A nanobody against cork oak Pds5

The target was sister chromatid cohesion protein Pds5 from Quercus suber, possibly a single domain of it: MTAFDREFEKEIKEAGNTLLNPPPSIDDLLTLLDKVENLLAYVVQEPSKSMQDALLPSVKALITNKLLRHAEMDVKVSVLSCLIEITRIIAPNAPYKDEQMKEIFQLILAAFENVSYVYSLL

The starting nanobody, numbered sequentially rather than by an antibody scheme, was: QVQLVESGGGLVQAGGSLRLSCAASRSIIYVKIVGWYRQAPGKQRELVADITSDGSTNYADSVKGRFTIARDNAKNTAYLQMNSLKPEDTAVYYCNARPGGYNTPDLWGQGTQVTVSS

All structures and changes in binding described here were computed, and none was measured.

1. K32N+P105R was predicted to be helpful and became the baseline. In CDR1, K32 had lain against target F4 and formed a salt bridge with D5, whereas the asparagine found no lasting partner. In CDR3, P105 had rested on target V44. The arginine hydrogen-bonded to the backbone of target A41, lay along Y42 and R88, and formed a salt bridge with E85, which may have offset the nearby positive charge of R88. Its main chain also bonded to that of Y42. The nanobody shifted, bringing its P99 onto target F4 and its Y102 to D5 and S48. The arginine's contacts suggested that it drove the gain, but neither mutation was tested alone.

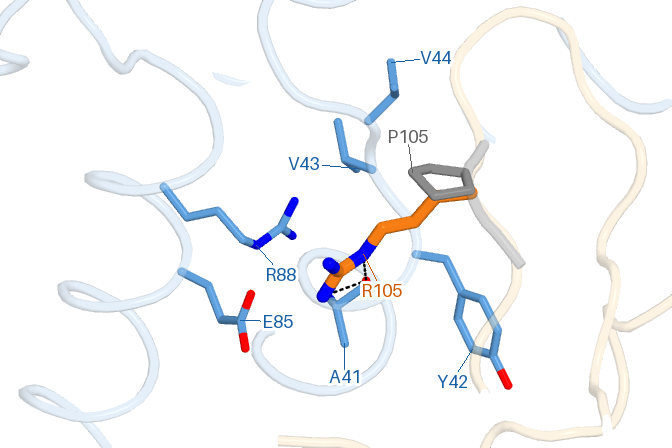
P105R near target A41, Y42, E85 and R88, with the old binder laid onto the new pose, the old side chain gray, the new one orange and target residues blue. These views use one predicted model apiece and draw its polar contacts as dashes; the description keeps to bonds found in a majority of the models.

2. S27N+L107A was predicted to bind much more weakly than the baseline. In CDR1, the asparagine made more contact than the serine had, touching target N38 and bonding through its backbone to N38 and Y42. In CDR3, however, alanine no longer reached target Y42, which L107 had covered, and binder P99 came away from F4. Losing a nonpolar contact with the aromatic ring was a plausible cost, although the asparagine could not be cleared of blame.

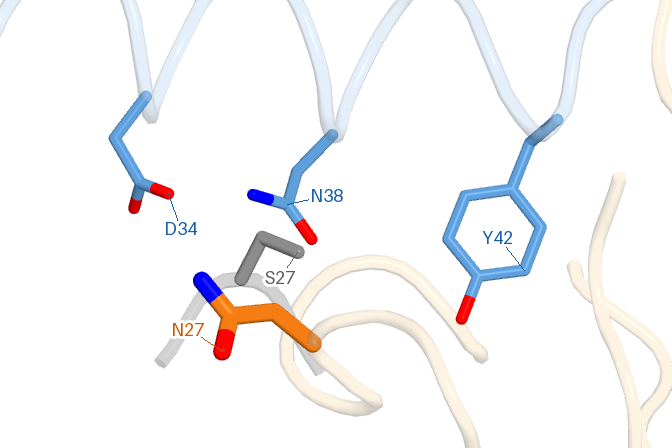
S27N beside target D34, N38 and Y42.

3. Y30S+T104I had a strongly negative predicted effect. Y30 in CDR1 had been touching target L39, and T104 in CDR3 sat against target F4 and F8. The variant could not be placed reliably on the target, so there were no new contacts to interpret. Removing a large ring while enlarging a residue already in contact may have spoiled the fit from both sides.

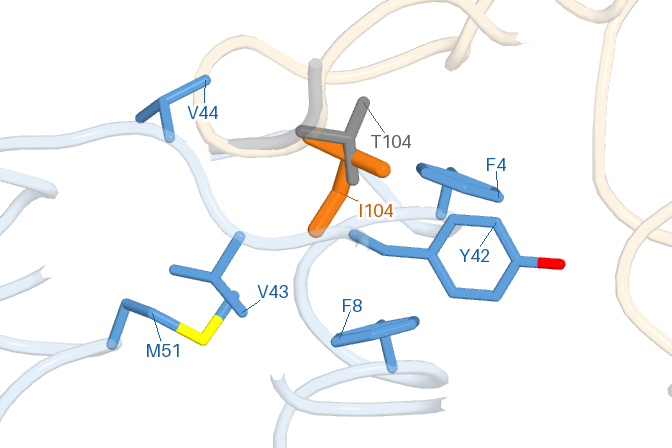
T104I with target F4, F8, Y42 and V44.

4. G100A+R105Y, both in CDR3, was a poorer predicted binder than the baseline. The alanine reached target F4, D5 and F8, where glycine had made no consistent contact. The tyrosine kept the main-chain bond to target Y42, rested on V44 and hydrogen-bonded to R88, but lost the arginine's links to A41 and E85. Binder R26 took up the salt bridge with E85, while binder P99, Y102 and N103 lost contacts with F4, D5 and P47, respectively. The local gains apparently did not pay for the disturbance along the loop.

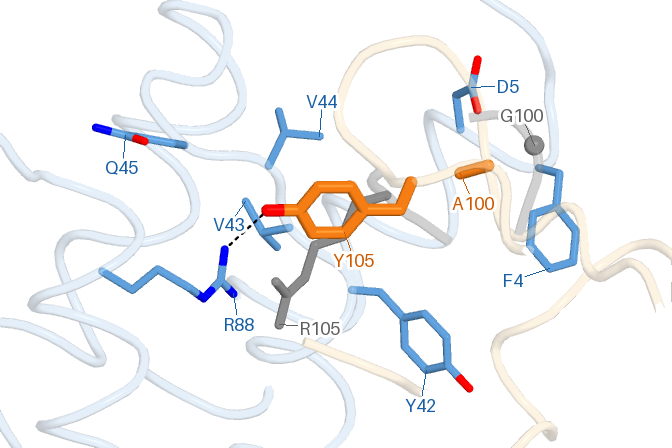
G100A and R105Y with target F4, D5, Y42, V44 and R88.

5. I29S was predicted to be harmless, scoring about level with the baseline, and was not kept at this step. Neither isoleucine nor serine at this CDR1 position engaged the target persistently, which fitted the indifference to a change in both size and polarity.

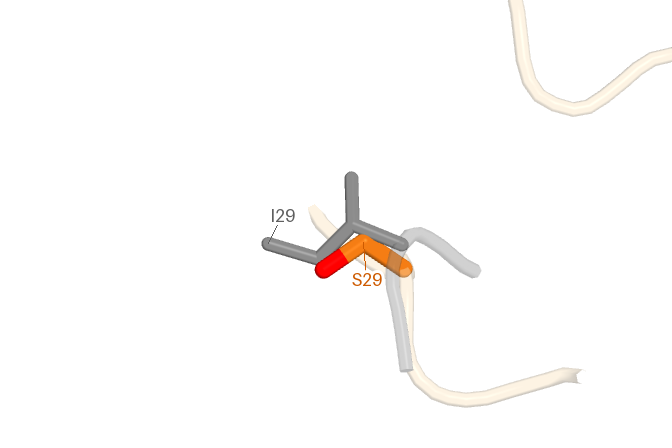
I29S, with no target residue close enough to be drawn.

6. I29S+Y102S was predicted to bind more tightly, and both mutations were carried forward. Binder position 29 again stayed clear of the target. In CDR3, Y102 had touched target S48 and bonded to D5 through its backbone. Serine gave up S48 but kept the backbone bond and added one from its side chain to D5, a short hydroxyl being a good partner for a carboxylate close to the main chain. Binder Y30 also gained a hydrogen bond to target E11. Since I29S alone had changed little, Y102S was the likely source of the improvement.

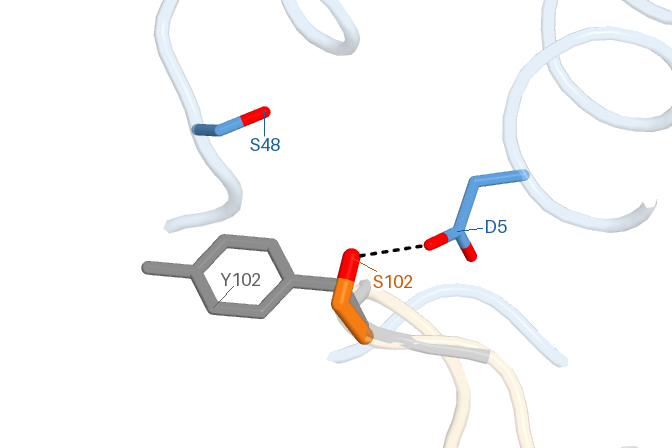
Y102S beside target D5 and S48.

7. Y30F was a far better predicted binder and became the baseline. The CDR1 tyrosine had been hydrogen-bonded to target E11 and in contact with E11 and L39. Without the hydroxyl, the ring settled among target F4, F8 and Y42. Binder Q1 also gained a backbone bond to target E37, and binder R105 reached V44. The hydroxyl had probably held the ring toward a polar partner, and removing it allowed better burial in an aromatic cluster. Here, giving up a hydrogen bond went with a large predicted gain.

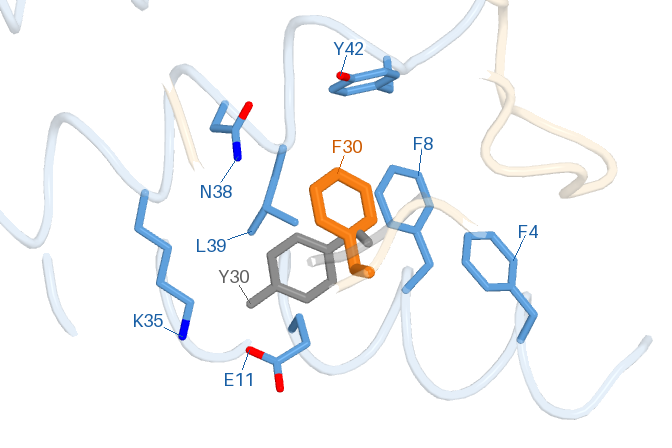
Y30F among target F4, F8, E11, L39 and Y42.

8. P99Y+N103I, both in CDR3, was predicted to be very harmful. P99 had fitted against target F4 and Y42. N103 had paired its main chain with that of target V44, touched P47 and M51, and hydrogen-bonded to both the backbone and side chain of S48. No trustworthy arrangement of the complex emerged for the variant. Isoleucine cannot make the amide's hydrogen bonds, and tyrosine is much larger than proline and lacks its constraint on the loop, so either could have been responsible.

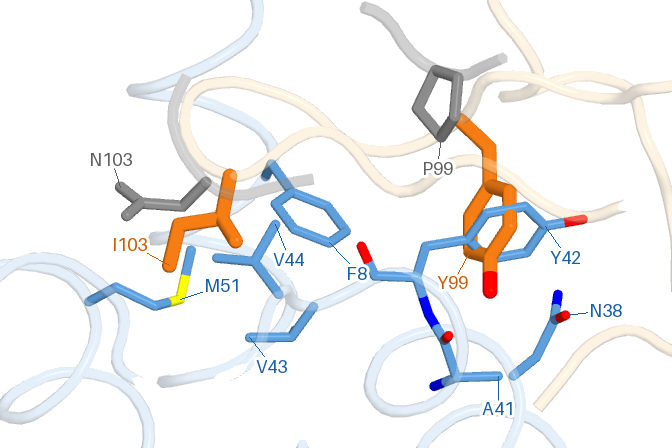
P99Y and N103I near target F8, Y42, V44 and M51, with the variant laid onto the earlier design's pose.

9. R26H+T104I scored far below the baseline. R26 in CDR1 had touched target D34 and N38 and formed salt bridges with D34 and E37. Histidine, shorter and mostly uncharged, lay instead against target L39 and Y42 and hydrogen-bonded to Y42. In CDR3, the isoleucine kept target F8 but exchanged F4 for Y42. CDR1 found new polar partners, including target E7 and E11, while binder S27 lost its backbone bond to N38 and binder V31 and A97 left Y42. This suggested that the arginine had helped hold CDR1 in register, though T104I had now featured in another poor pair as well.

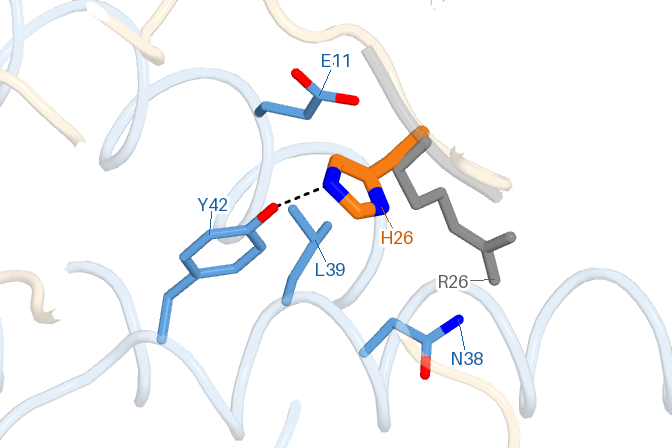
R26H near target E11, N38, L39 and Y42, with the old binder laid onto the new pose.

10. The predicted effect of G101S+S102D in CDR3 was strongly negative. G101 had only grazed target F4 and D5, and serine there contacted F4 and hydrogen-bonded to D5. The aspartate, however, lost the bonds that S102 had made to D5 and merely brushed target V44. Binder N103 also left P47, and binder R105 left V44. Repulsion between the new carboxylate and D5 was a likely cause, although replacing the flexible glycine could also have strained the loop.

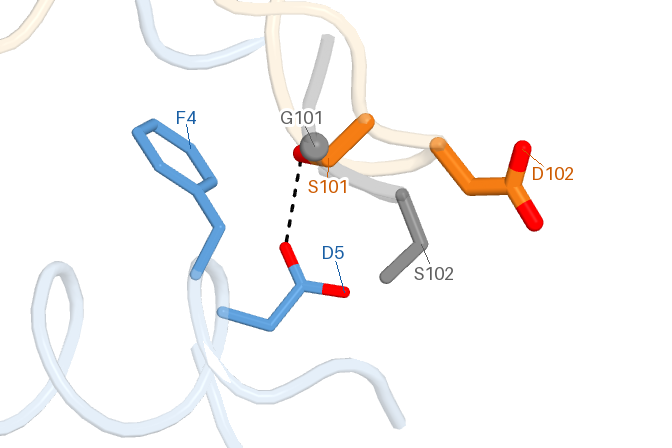
G101S and S102D beside target F4 and D5.

11. V31S was predicted to bind far more weakly. The CDR1 valine had pressed against target Y42, which the serine hardly reached. Binder A97 lost Y42 too, and binder R105 lost V44. As a lone mutation, this was good evidence that the small nonpolar side chain mattered, probably both by covering the tyrosine and by supporting neighbouring CDR3 contacts.

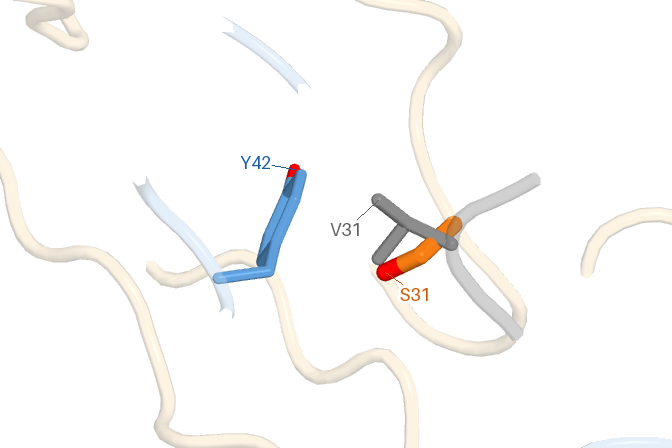
V31S beside target Y42.

12. R26L+F30L, both in CDR1, was a much poorer predicted binder. L26 lay against target N38, L39 and Y42 but could not replace the salt bridges to D34 and E37. L30 left the cluster of target F4, F8 and Y42 and touched E11 instead. Binder S27 again lost its bond to N38, and binder R105 lost V44. Generic hydrophobic side chains seemed a poor substitute for a charge facing acids and a ring facing aromatics, though their separate costs were unknown.

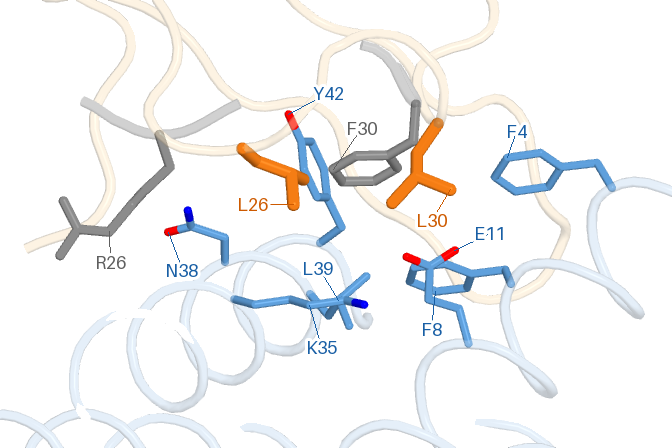
R26L and F30L with target F4, F8, E11, N38, L39 and Y42.

13. S27T+A97Y was predicted to be strongly harmful. Threonine in CDR1 preserved the serine's backbone bond to target N38. At the base of CDR3, A97 had sat against target Y42, yet the much larger tyrosine made only glancing contact with it, and binder P99 lost F4. The contacts pointed toward a lack of room for a ring at binder position 97, but the pair did not isolate that effect.

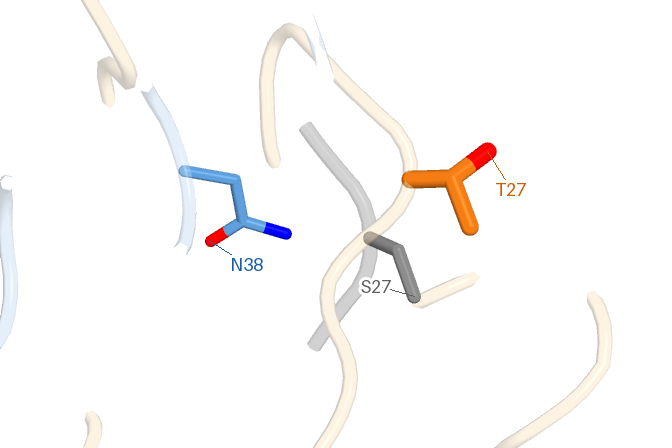
S27T beside target N38.

14. R105Y scored far below the baseline. The CDR3 arginine had been bonded to the backbones of target A41 and Y42 while lying against Y42, V44 and R88. With tyrosine, the model gave no dependable placement for the nanobody. In agreement with step 4, this suggested that the arginine's reach and hydrogen-bonding tip were worth more than an aromatic ring, even next to the positive charge of target R88.

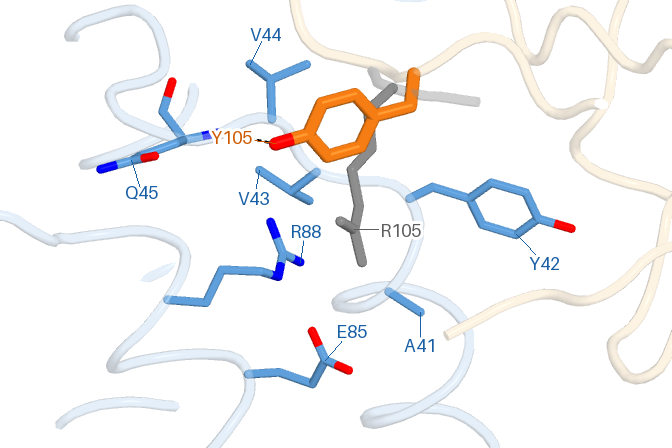
R105Y with target A41, Y42, V44, E85 and R88.

15. S102H+R105M, both in CDR3, had a large negative predicted effect. The position of the nanobody became too uncertain to assign contacts. Histidine may have been too bulky to reproduce the serine's close bonding to target D5. Methionine kept much of the arginine's length but had no side-chain donor for the backbone of target A41. Either loss could have contributed.

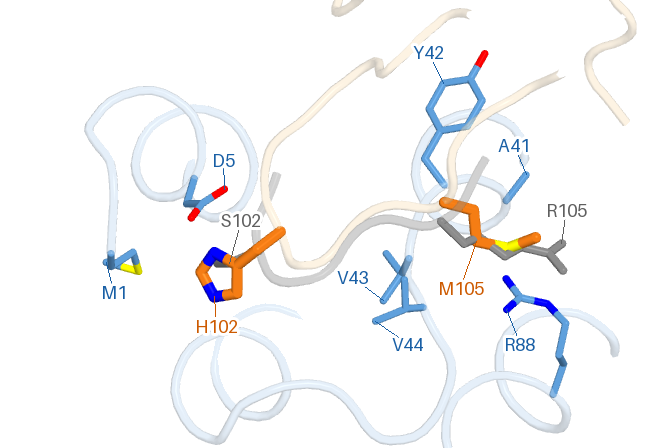
S102H and R105M with target D5, A41, Y42, V44 and R88.

16. V31R+N103A was predicted to bind much more weakly, and the baseline stood. This variant also lacked a credible bound structure. In CDR1, a long, charged side chain replaced the valine that had fitted against target Y42. In CDR3, alanine removed the amide that had bonded to target S48 and shortened a residue touching P47 and M51. The result was consistent with steps 8 and 11, without showing which mutation cost more.

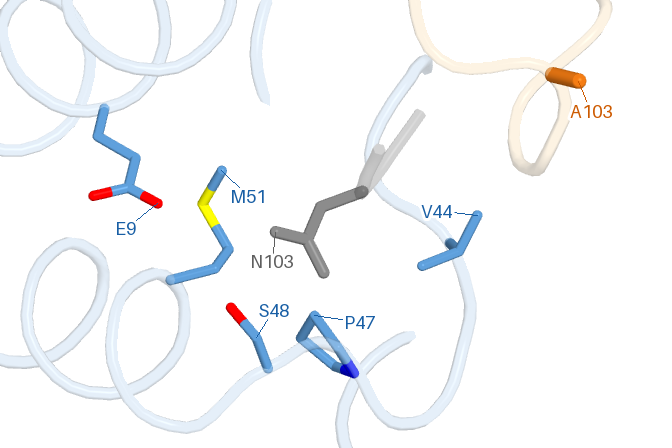
N103A near target V44, P47, S48 and M51, with the variant laid onto the earlier design's pose.

The best design was the one from step 7, carrying I29S+Y30F+K32N+Y102S+P105R. It was a far better predicted binder than the starting nanobody, with a confidently modelled interface, and its sequence was: QVQLVESGGGLVQAGGSLRLSCAASRSISFVNIVGWYRQAPGKQRELVADITSDGSTNYADSVKGRFTIARDNAKNTAYLQMNSLKPEDTAVYYCNARPGGSNTRDLWGQGTQVTVSS

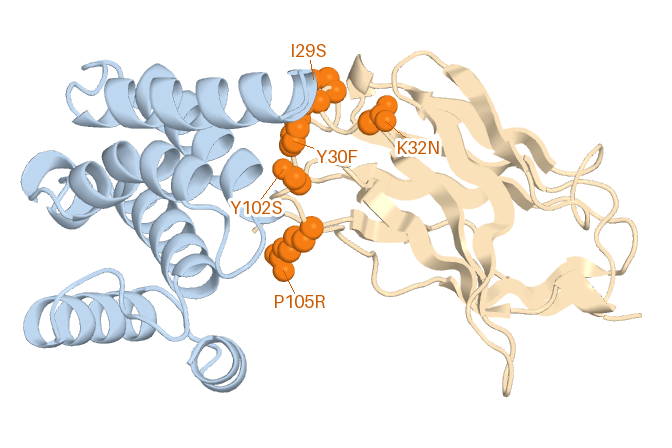
The final complex, with the target pale blue, the binder pale orange and side chains that differ from the start shown as orange spheres.

The predictions favored a binder that covered the aromatic patch of target F4, F8 and Y42 with closely fitting, largely nonpolar side chains. The clearest preferences were for phenylalanine over tyrosine at binder position 30 and valine over serine at 31. Binder A97, P99, T104 and L107 completed this cover, although they were changed only in pairs. Position 29, away from the target, accepted either isoleucine or serine.

Around that patch, the predictions favored specific polar partners: binder R26 for target D34 and E37, a small hydroxyl at binder 102 for target D5, and binder N103 for target S48. Arginine at binder 105, bonding to the target backbone at A41 and Y42, outperformed tyrosine in a direct comparison, while the evidence for the other polar positions came from paired mutations. The changes to avoid, by these predictions, were shrinking or adding polarity to the residues covering the aromatic patch, crowding it at binder 97, 99 or 104, placing an acid beside target D5, and replacing the charged or hydrogen-bonding anchors with hydrophobic side chains.